# Substitutions in a nanobody against a Chloroflexota archease domain protein

The target is an archease domain-containing protein from Chloroflexota: MVRPPAFEELDHTADLALLIRGATLPELFVNAARAMFAQMTDQEPGQPAVKRRVRVTGIDVESLLVAWLNELLFLSETKREVYSGFQIHSLSARELRATVKGGPSAELDLLIKSATFHNLTVEAGPEGFQATVVLDV

The starting binder is a 116-residue nanobody (VHH): EVQLVESGGGLVQAGGSLGLSCSASGLTDGSIRSGWYRQAPGKQREFVARIRRIGFTYYADTVKGRFTISRDNAKNTVYLQMNSLKPEDTAVYYCSSLGSNFERYWGQGTLVTVSS

Backbone model:
Amino acid sequence: MVRPPAFEELDHTADLALLIRGATLPELFVNAARAMFAQMTDQEPGQPAVKRRVRVTGIDVESLLVAWLNELLFLSETKREVYSGFQIHSLSARELRATVKGGPSAELDLLIKSATFHNLTVEAGPEGFQATVVLDV
Amino acid sequence: EVQLVESGGGLVQAGGSLGLSCSASGLTDGSIRSGWYRQAPGKQREFVARIRRIGFTYYADTVKGRFTISRDNAKNTVYLQMNSLKPEDTAVYYCSSLGSNFERYWGQGTLVTVSS
């Protein structure tokens, strides 16, 4: 059985555009975070041993997704960490609570400045949810 | 099953040039991101170069201006042209790729030895 791709890099963009998929909305948020950090580093998943609790708010699902990704970028920069494990504890229309796991960042291959609202729509489809996220690099 | 196979390694004198290639098989969604890493004896694996599907390239500072990464999407092959080689470029060179479900693939490596 062939699984749908969790993410794809889209052609013809000057910034970094990722089509993110998830069977559920929490999975979409996890896959967005995983894809974002996978762009920044080749660090192996399952690196020790740092856990961070994350809470973000938004006014809709798109703003919540942007807030989620930008909070992770903020933590990554200020703590000098990269994250590879993501557990969403609750996700409502206006709030997300999660635990993220990772470790010290040694060297990043790409710096991402922010996640943007550019043409962002979270859409439901036959295989779950998808969104195109444009990252300012 | 995805396989990455490097070729082109060998012995070269300092100042010389060498081209590496990495042939990928089994990738159904194509290579999203491909790159080259190297590991010298007793050192950690380090980034050398990366190419994105849409053509952007990135290089470690230690190889900028000397190495060029490129790809042939029709052949599912990634290349690393290494010019002006130095003894400190001696390492096992690994090809890498990232799959669309976060699978990370590595080749077995090809040895490059640069003699002074």
């Amino acid at each position: 059985m062939v699984r749908p791709p969790a993410f794809e890099e889209l052609d013809h963009t000057a910034d970094l555009a990722l089509l993110i998929r998830g069977a559920t909305l929490p999975e979409l948020f996890v896959n967005a975070a995983r894809a974002m950090f996978a762009q920044m580093t080749d660090q192996e998943p399952g690196q020790p041993a740092v856990k961070r609790r994350v809470r973000v708010t938004g006014i809709d699902v798109e703003s919540l997704l942007v807030a989620w990704l930008n909070e992770l970028l903020f933590l990554s920069e200020t703590k000098r960490e990269v994250y590879s494990g993501f557990q969403i504890h609750s996700l409502s229309a206006r709030e997300l609570r999660a635990t993220v796991k990772g470790g010290p960042s040694a060297e990043l291959d790409l710096l991402i400045k922010s996640a943007t609202f550019h043409n962002l729509t979270v859409e439901a489809g036959p295989e779950g949810f998808q969104a195109t996220v444009v990252l300012d690099v | 099953e995805v396989q990455l196979v490097e070729s082109g390694g060998g012995l070269v004198q300092a100042g010389g040039s060498l081209g590496l290639s990495c042939s990928a098989s089994g990738l159904t969604d194509g290579s999203i991101r491909s790159g080259w890493y190297r590991q010298a004896p007793g050192k950690q694996r380090e980034f050398v170069a990366r190419i994105r599907r849409i053509g952007f390239t990135y290089y470690a500072d230690t190889v900028k201006g000397r190495f060029t990464i490129s790809r042939d999407n029709a052949k599912n092959t990634v290349y690393l042209q290494m010019n002006s080689l130095k003894p400190e470029d001696t390492a096992v060179y690994y090809c890498s790729s990232l799959g669309s479900n976060f699978e990370r693939y590595w080749g077995q490596g090809t040895l490059v030895t640069v003699s002074s």

Residues are numbered sequentially along each chain, with no antibody numbering scheme. The site on the target takes in the N-terminal stretch from V2 to L16, including strand residues F7, E9 and L16, and a helical face formed by N31, R34, A35, A38 and Q39. The loop from T41 to E44 follows that helix, and A106, E107, D109, L110 and V137 complete the surface.

All structures and binding effects here come from computation, and none has been measured. The starting nanobody cannot be placed on the target with confidence.

## Step 1: Y58->F + R104->T

Per the model, binding after Y58->F + R104->T moves downward relative to the starting design. The binder loses a hydroxyl at position 58 in CDR2, and trades a long, positive side chain in CDR3 for a short, neutral one. Neither design has a dependable pose, so no contact explains the drop. Both substitutions are set aside.

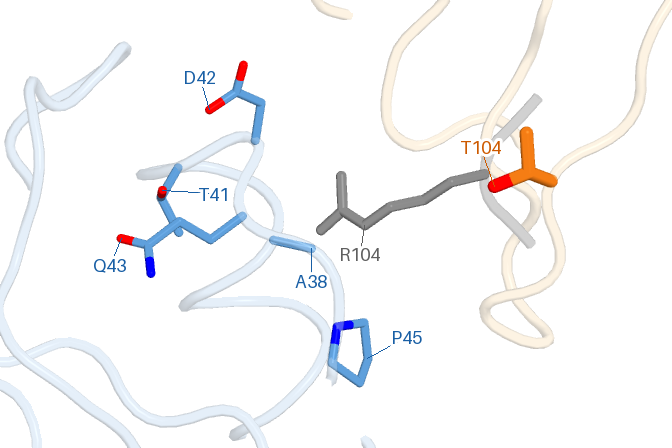
R104->T is shown near target A38, T41, D42, Q43 and P45, with the old side chain in gray, the new one in orange and target residues in blue. These views use one predicted model apiece and draw its polar contacts as dashes; the description keeps to bonds found in a majority of the models.

## Step 2: R104->P

Grafting R104->P onto the starting design loosens its predicted grip. Proline removes the charge and the backbone NH, and restricts the conformation of CDR3. Any of these could matter, but the complex is too uncertain to say which. Arginine stays.

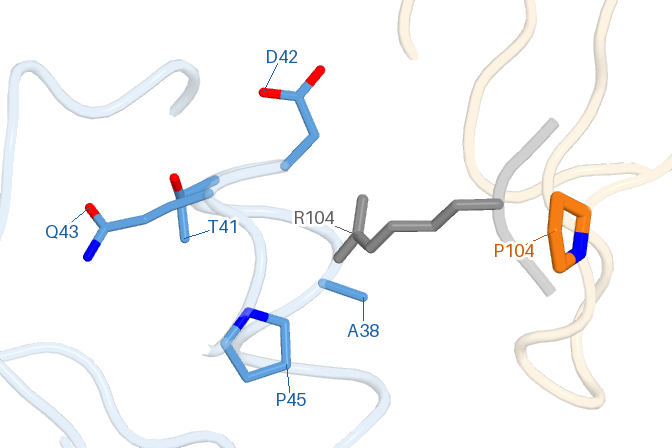
R104->P is shown with target A38, T41, D42, Q43 and P45.

## Step 3: G99->S + N101->T

The G99->S + N101->T variant is predicted to bind less tightly than the starting design. Serine reduces the backbone freedom that glycine gives CDR3, while threonine replaces an amide with a branched alcohol. With no reliable placement there are no contacts to compare, and the pair is dropped.

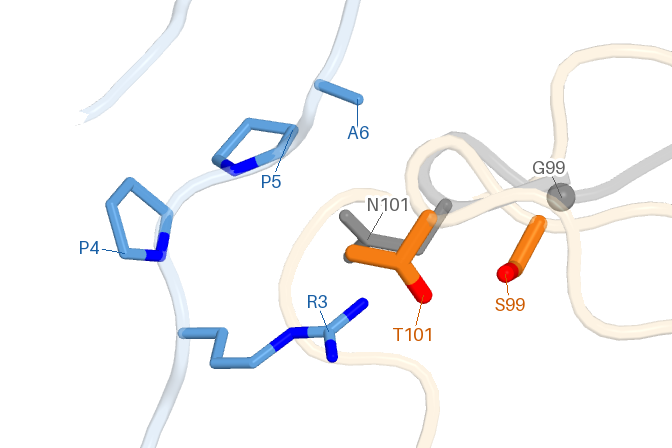
G99->S + N101->T is shown beside target R3, P4, P5 and A6.

## Step 4: R53->Q + R104->F

With R53->Q + R104->F, modelled binding falls below that of the starting design. Both CDR2 and CDR3 give up a positive charge, one for a neutral amide and the other for an aromatic ring. That may be unhelpful against a site with many acidic residues, though the pose remains unresolved. Neither substitution is kept.

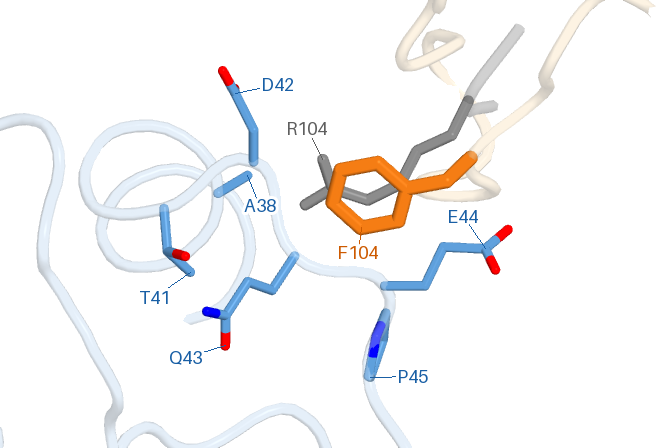
R104->F is shown with target A38 and T41 through P45.

## Step 5: G99->L

Introducing G99->L weakens the starting design's computed hold on the target. As in step 3, the binder's CDR3 glycine acquires a side chain, this time a bulky one with no accompanying change. The loop may need glycine's flexibility, but there is no trustworthy complex to check this against. G99 remains.

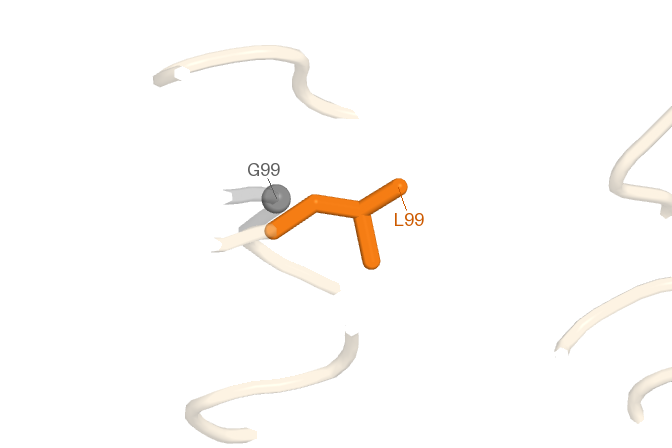
G99->L is shown with no target residue close enough to be drawn.

## Step 6: S100->K + F102->T

The nanobody carrying S100->K + F102->T is expected to bind more weakly than the starting design. CDR3 gains a long, charged side chain and loses an aromatic one, becoming more polar overall. The binding mode is still undefined and the two effects cannot be separated. The pair is discarded.

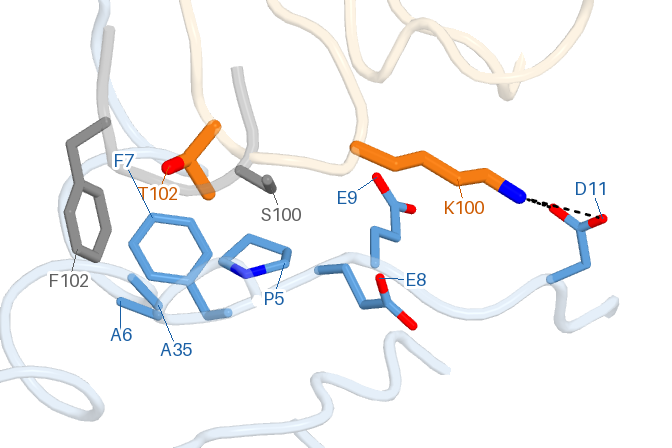
S100->K + F102->T is shown among target P5 through E9, D11 and A35.

## Step 7: S100->F

Predicted binding goes down from the starting level after S100->F. A large, nonpolar ring replaces the small hydroxyl side chain in the binder's CDR3. Since lysine also appears in a weaker variant, size may be the common difficulty, although no settled pose supports that reading. Serine is retained.

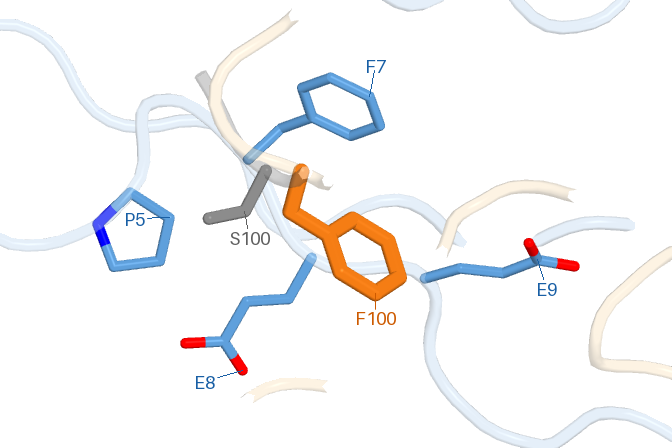
S100->F is shown next to target P5, F7, E8 and E9.

## Step 8: S100->L + F102->Y

Putting S100->L + F102->Y into the starting design slackens its modelled grip. Position 100 again grows larger, while position 102 keeps its ring and gains a hydroxyl. The result fits a preference for a small residue at 100, but tyrosine could contribute too, and the uncertain placement gives no way to tell. Neither goes forward.

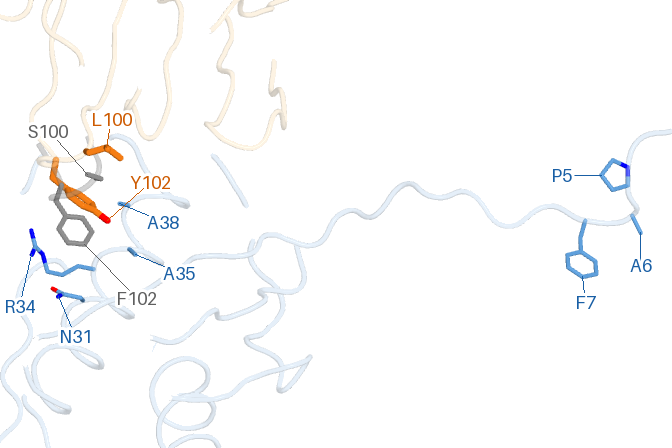
S100->L + F102->Y is shown with target P5, A6, F7, N31, R34, A35 and A38.

## Step 9: L98->I

The L98->I variant has lower predicted affinity than the starting design. This CDR3 substitution preserves size and hydrophobicity but moves the branch point next to the backbone. That suggests shape matters here, although there are again no dependable contacts to inspect. The starting sequence remains the best design so far.

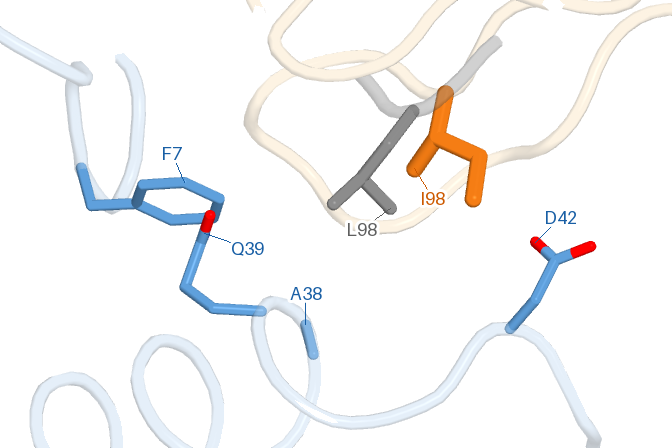
L98->I is shown near target F7, A38, Q39 and D42.

## Step 10: R52->Y + F56->R

In the model, R52->Y + F56->R sends binding sharply upward from the starting design. The nanobody now takes up a confident pose, with both new CDR2 side chains on the target. Binder Y52 lies against target E9 and L16 and hydrogen-bonds to Q39. Binder R56 forms a salt bridge with E9 and a hydrogen bond to the backbone of H12.

In effect, the aromatic ring and the positive charge have changed places. Tyrosine offers a flat packing surface with a polar tip, while arginine can serve both a carboxylate and backbone carbonyls. This arrangement plausibly anchors CDR2, though the gain belongs to the pair. Both substitutions are carried forward.

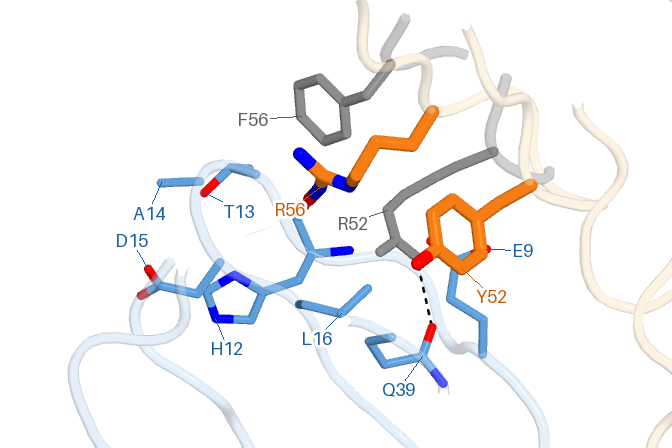
R52->Y + F56->R is shown with target E9, H12 through L16, and Q39.

## Step 11: R104->K

Adding R104->K to the best design so far tightens its predicted grip. In CDR3, arginine hydrogen-bonds to the backbone of target T41 and D42 and rests against D42 and E44. Lysine keeps the packing and backbone bond at D42, gives up T41, and makes a salt bridge with E44.

The charge is the same, so the likely benefit is that lysine places it better against this acidic loop. The weaker variants with threonine, proline or phenylalanine here all lack that charge, although they were made before there was a defined pose. K104 is kept.

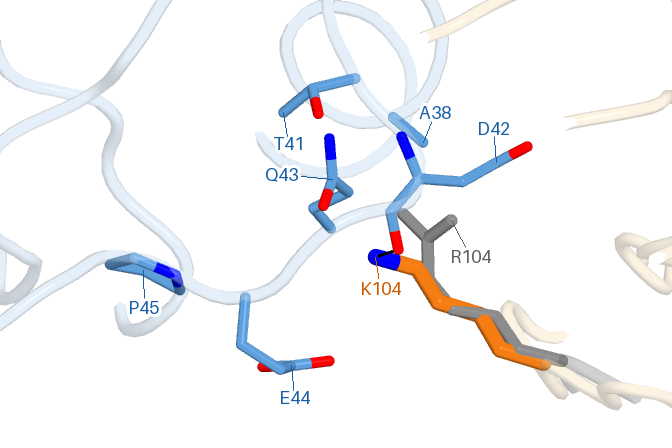
R104->K is shown against target A38 and T41 through P45.

## Step 12: L98->V

The L98->V variant is computed to bind far less tightly than the best design so far. Binder L98 packs against target F7, and with valine the whole pose becomes uncertain. Valine is shorter and, like the isoleucine of step 9, branches next to the backbone. Together the results suggest that leucine's shape, with its branch farther out, suits the contact with F7. Leucine stays.

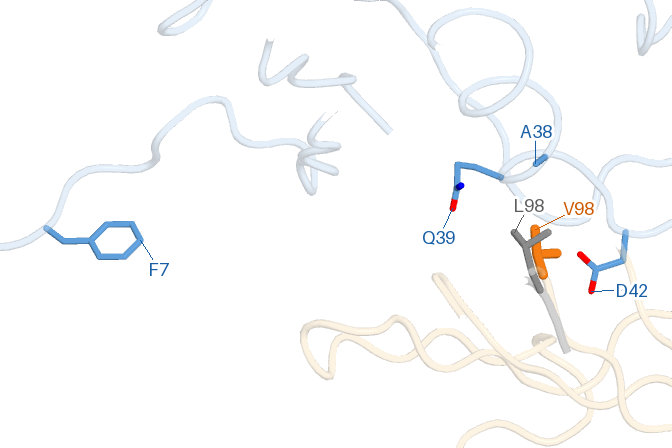
L98->V is shown with target F7, A38, Q39 and D42.

## Step 13: S100->K + F102->D

After S100->K + F102->D, modelled binding drops steeply relative to the best design so far. Before the change, binder S100 sits against target P5 and makes main-chain hydrogen bonds with A6 and F7. Binder F102 nestles among A6, F7, N31, R34 and A35, between the target's N-terminal segment and its helix. Afterwards, no reliable pose survives.

Aspartate puts a charge into a largely nonpolar niche and cannot fill it as a ring does, while lysine may crowd the close backbone pairing. Either could account for the loss, and both are rejected.

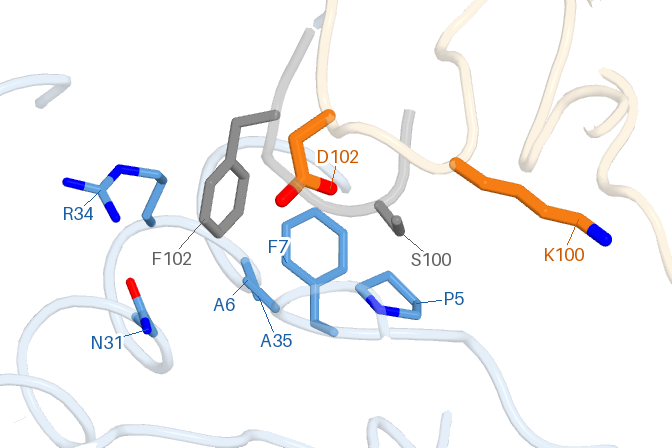
S100->K + F102->D is shown among target P5, A6, F7, N31, R34 and A35.

## Step 14: I32->V + I54->V

Grafting I32->V + I54->V onto the best design so far improves its computed hold. Each side chain loses one carbon and keeps its partners: binder position 32 in CDR1 still packs against target F7, and position 54 in CDR2 against E9 and D11. The contacts therefore do not explain the gain. Smaller side chains may let the loops settle more comfortably, but neither can be credited alone. Both valines are carried forward.

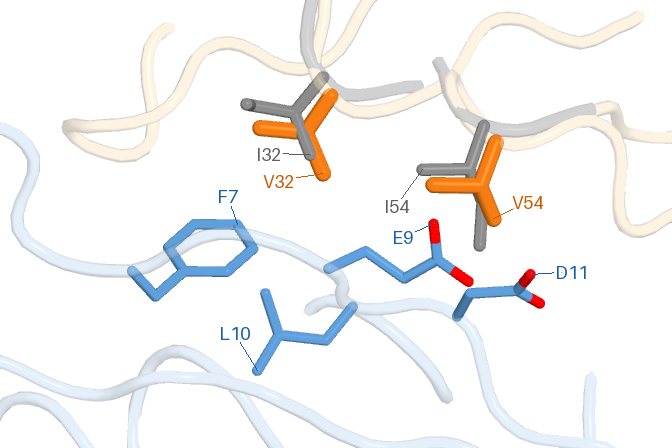
I32->V + I54->V is shown beside target F7, E9, L10 and D11.

## Step 15: S31->P + Y58->N

The variant with S31->P + Y58->N is predicted to bind much more weakly than the best design so far. Binder S31 in CDR1 has no consistent contact with the target, whereas Y58 in CDR2 covers the hydrophobic target residues L110 and V137. The substituted nanobody can no longer be placed with confidence.

Asparagine is too small and polar to reproduce that packing, which makes it a reasonable suspect. Proline could also distort CDR1 just ahead of V32 and R33, so the cause stays open. The pair is left behind.

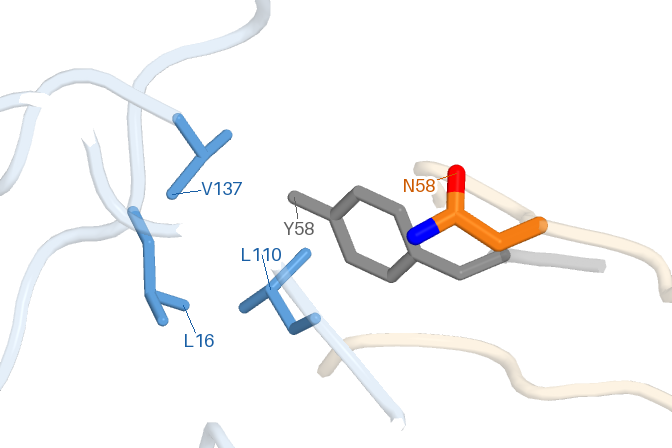
Y58->N is shown with target L16, L110 and V137.

## Step 16: R33->S + Y52->R

Per the model, R33->S + Y52->R takes binding far below that of the best design so far. Binder R33 in CDR1 hydrogen-bonds to target Q39 and the backbone of A38, and forms a salt bridge with D42. The much shorter serine makes no lasting contact. Restored R52 still packs against E9 and L16 and gains a salt bridge with E9, but loses tyrosine's contacts with Q39.

The effects spread to other binder residues. R56 loses its salt bridge with E9, and Y37 its hydrogen bond to D42. R50 gains a salt bridge with D42 but releases the backbone of Q39. The new charge pairs thus seem only to replace existing ones, while the hydrogen bonding around Q39 comes apart. Neither substitution is kept.

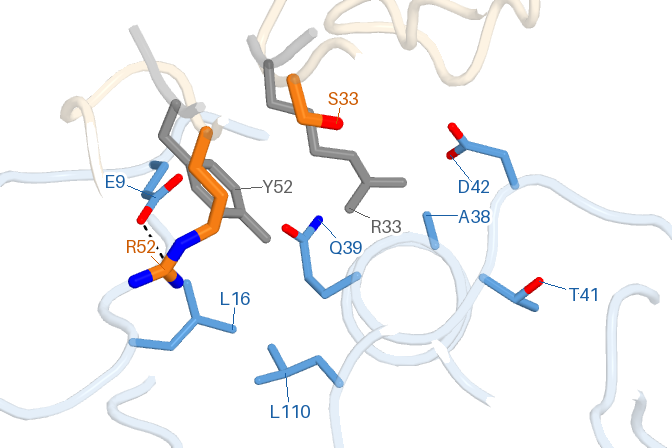
R33->S + Y52->R is shown with target E9, L16, A38, Q39, T41, D42 and L110.

## The resulting design

The best design overall comes from step 14 and carries I32->V + R52->Y + I54->V + F56->R + R104->K. Its modelled interface is confident, and it is predicted to bind far better than the start.

Its sequence is: EVQLVESGGGLVQAGGSLGLSCSASGLTDGSVRSGWYRQAPGKQREFVARIYRVGRTYYADTVKGRFTISRDNAKNTVYLQMNSLKPEDTAVYYCSSLGSNFEKYWGQGTLVTVSS

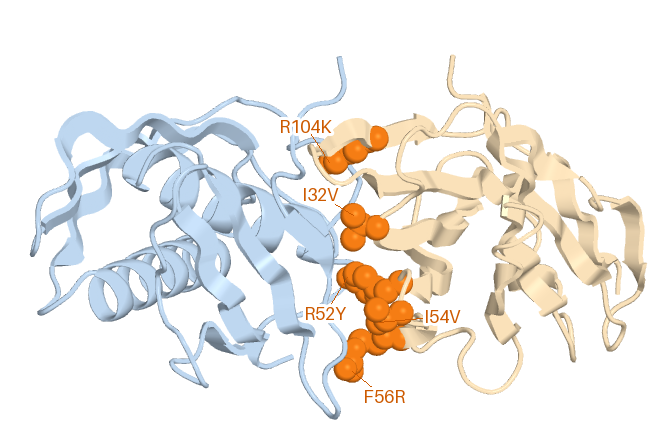
The whole final complex is shown with the target in pale blue, the binder in pale orange and the side chains that differ from the start as orange spheres.

## What this target wants from a binder

The predictions favor positive side chains placed precisely against the target's acidic residues: binder R56 at E9, R33 at D42, R50 at D109 and K104 at E44. R56 also bonds to the target backbone at H12, A14 and D15. Position 52 does best as tyrosine alongside R56, packing on E9 and L16 and joining R33 and R50 in hydrogen bonding around Q39.

Around target F7, the modelled preference is for closely fitted nonpolar groups, namely binder V32, L98 and F102. Valine also suits position 54, tested together with V32, and aromatic Y58 covers target L110 and V137. CDR3 fares best with a flexible G99 and a small S100, whose backbone pairs with the target's. Beside them, binder N101 bonds to the backbone of P4 and A6, and E103 pairs with R3.

The binder's framework contributes too, with Y37, F47 and W106 packing around target D42 and D109. Binder E46 lies close to the like-charged target E107, a possible liability that is untested.

The predictions argue against branching next to the backbone at 98, added bulk at 99 or 100, and loss of the charge at 104. On the less direct evidence of paired substitutions, they also disfavor small polar residues at 33, 58 or 102, proline at 31, and an arginine at 52 competing with R56 for target E9.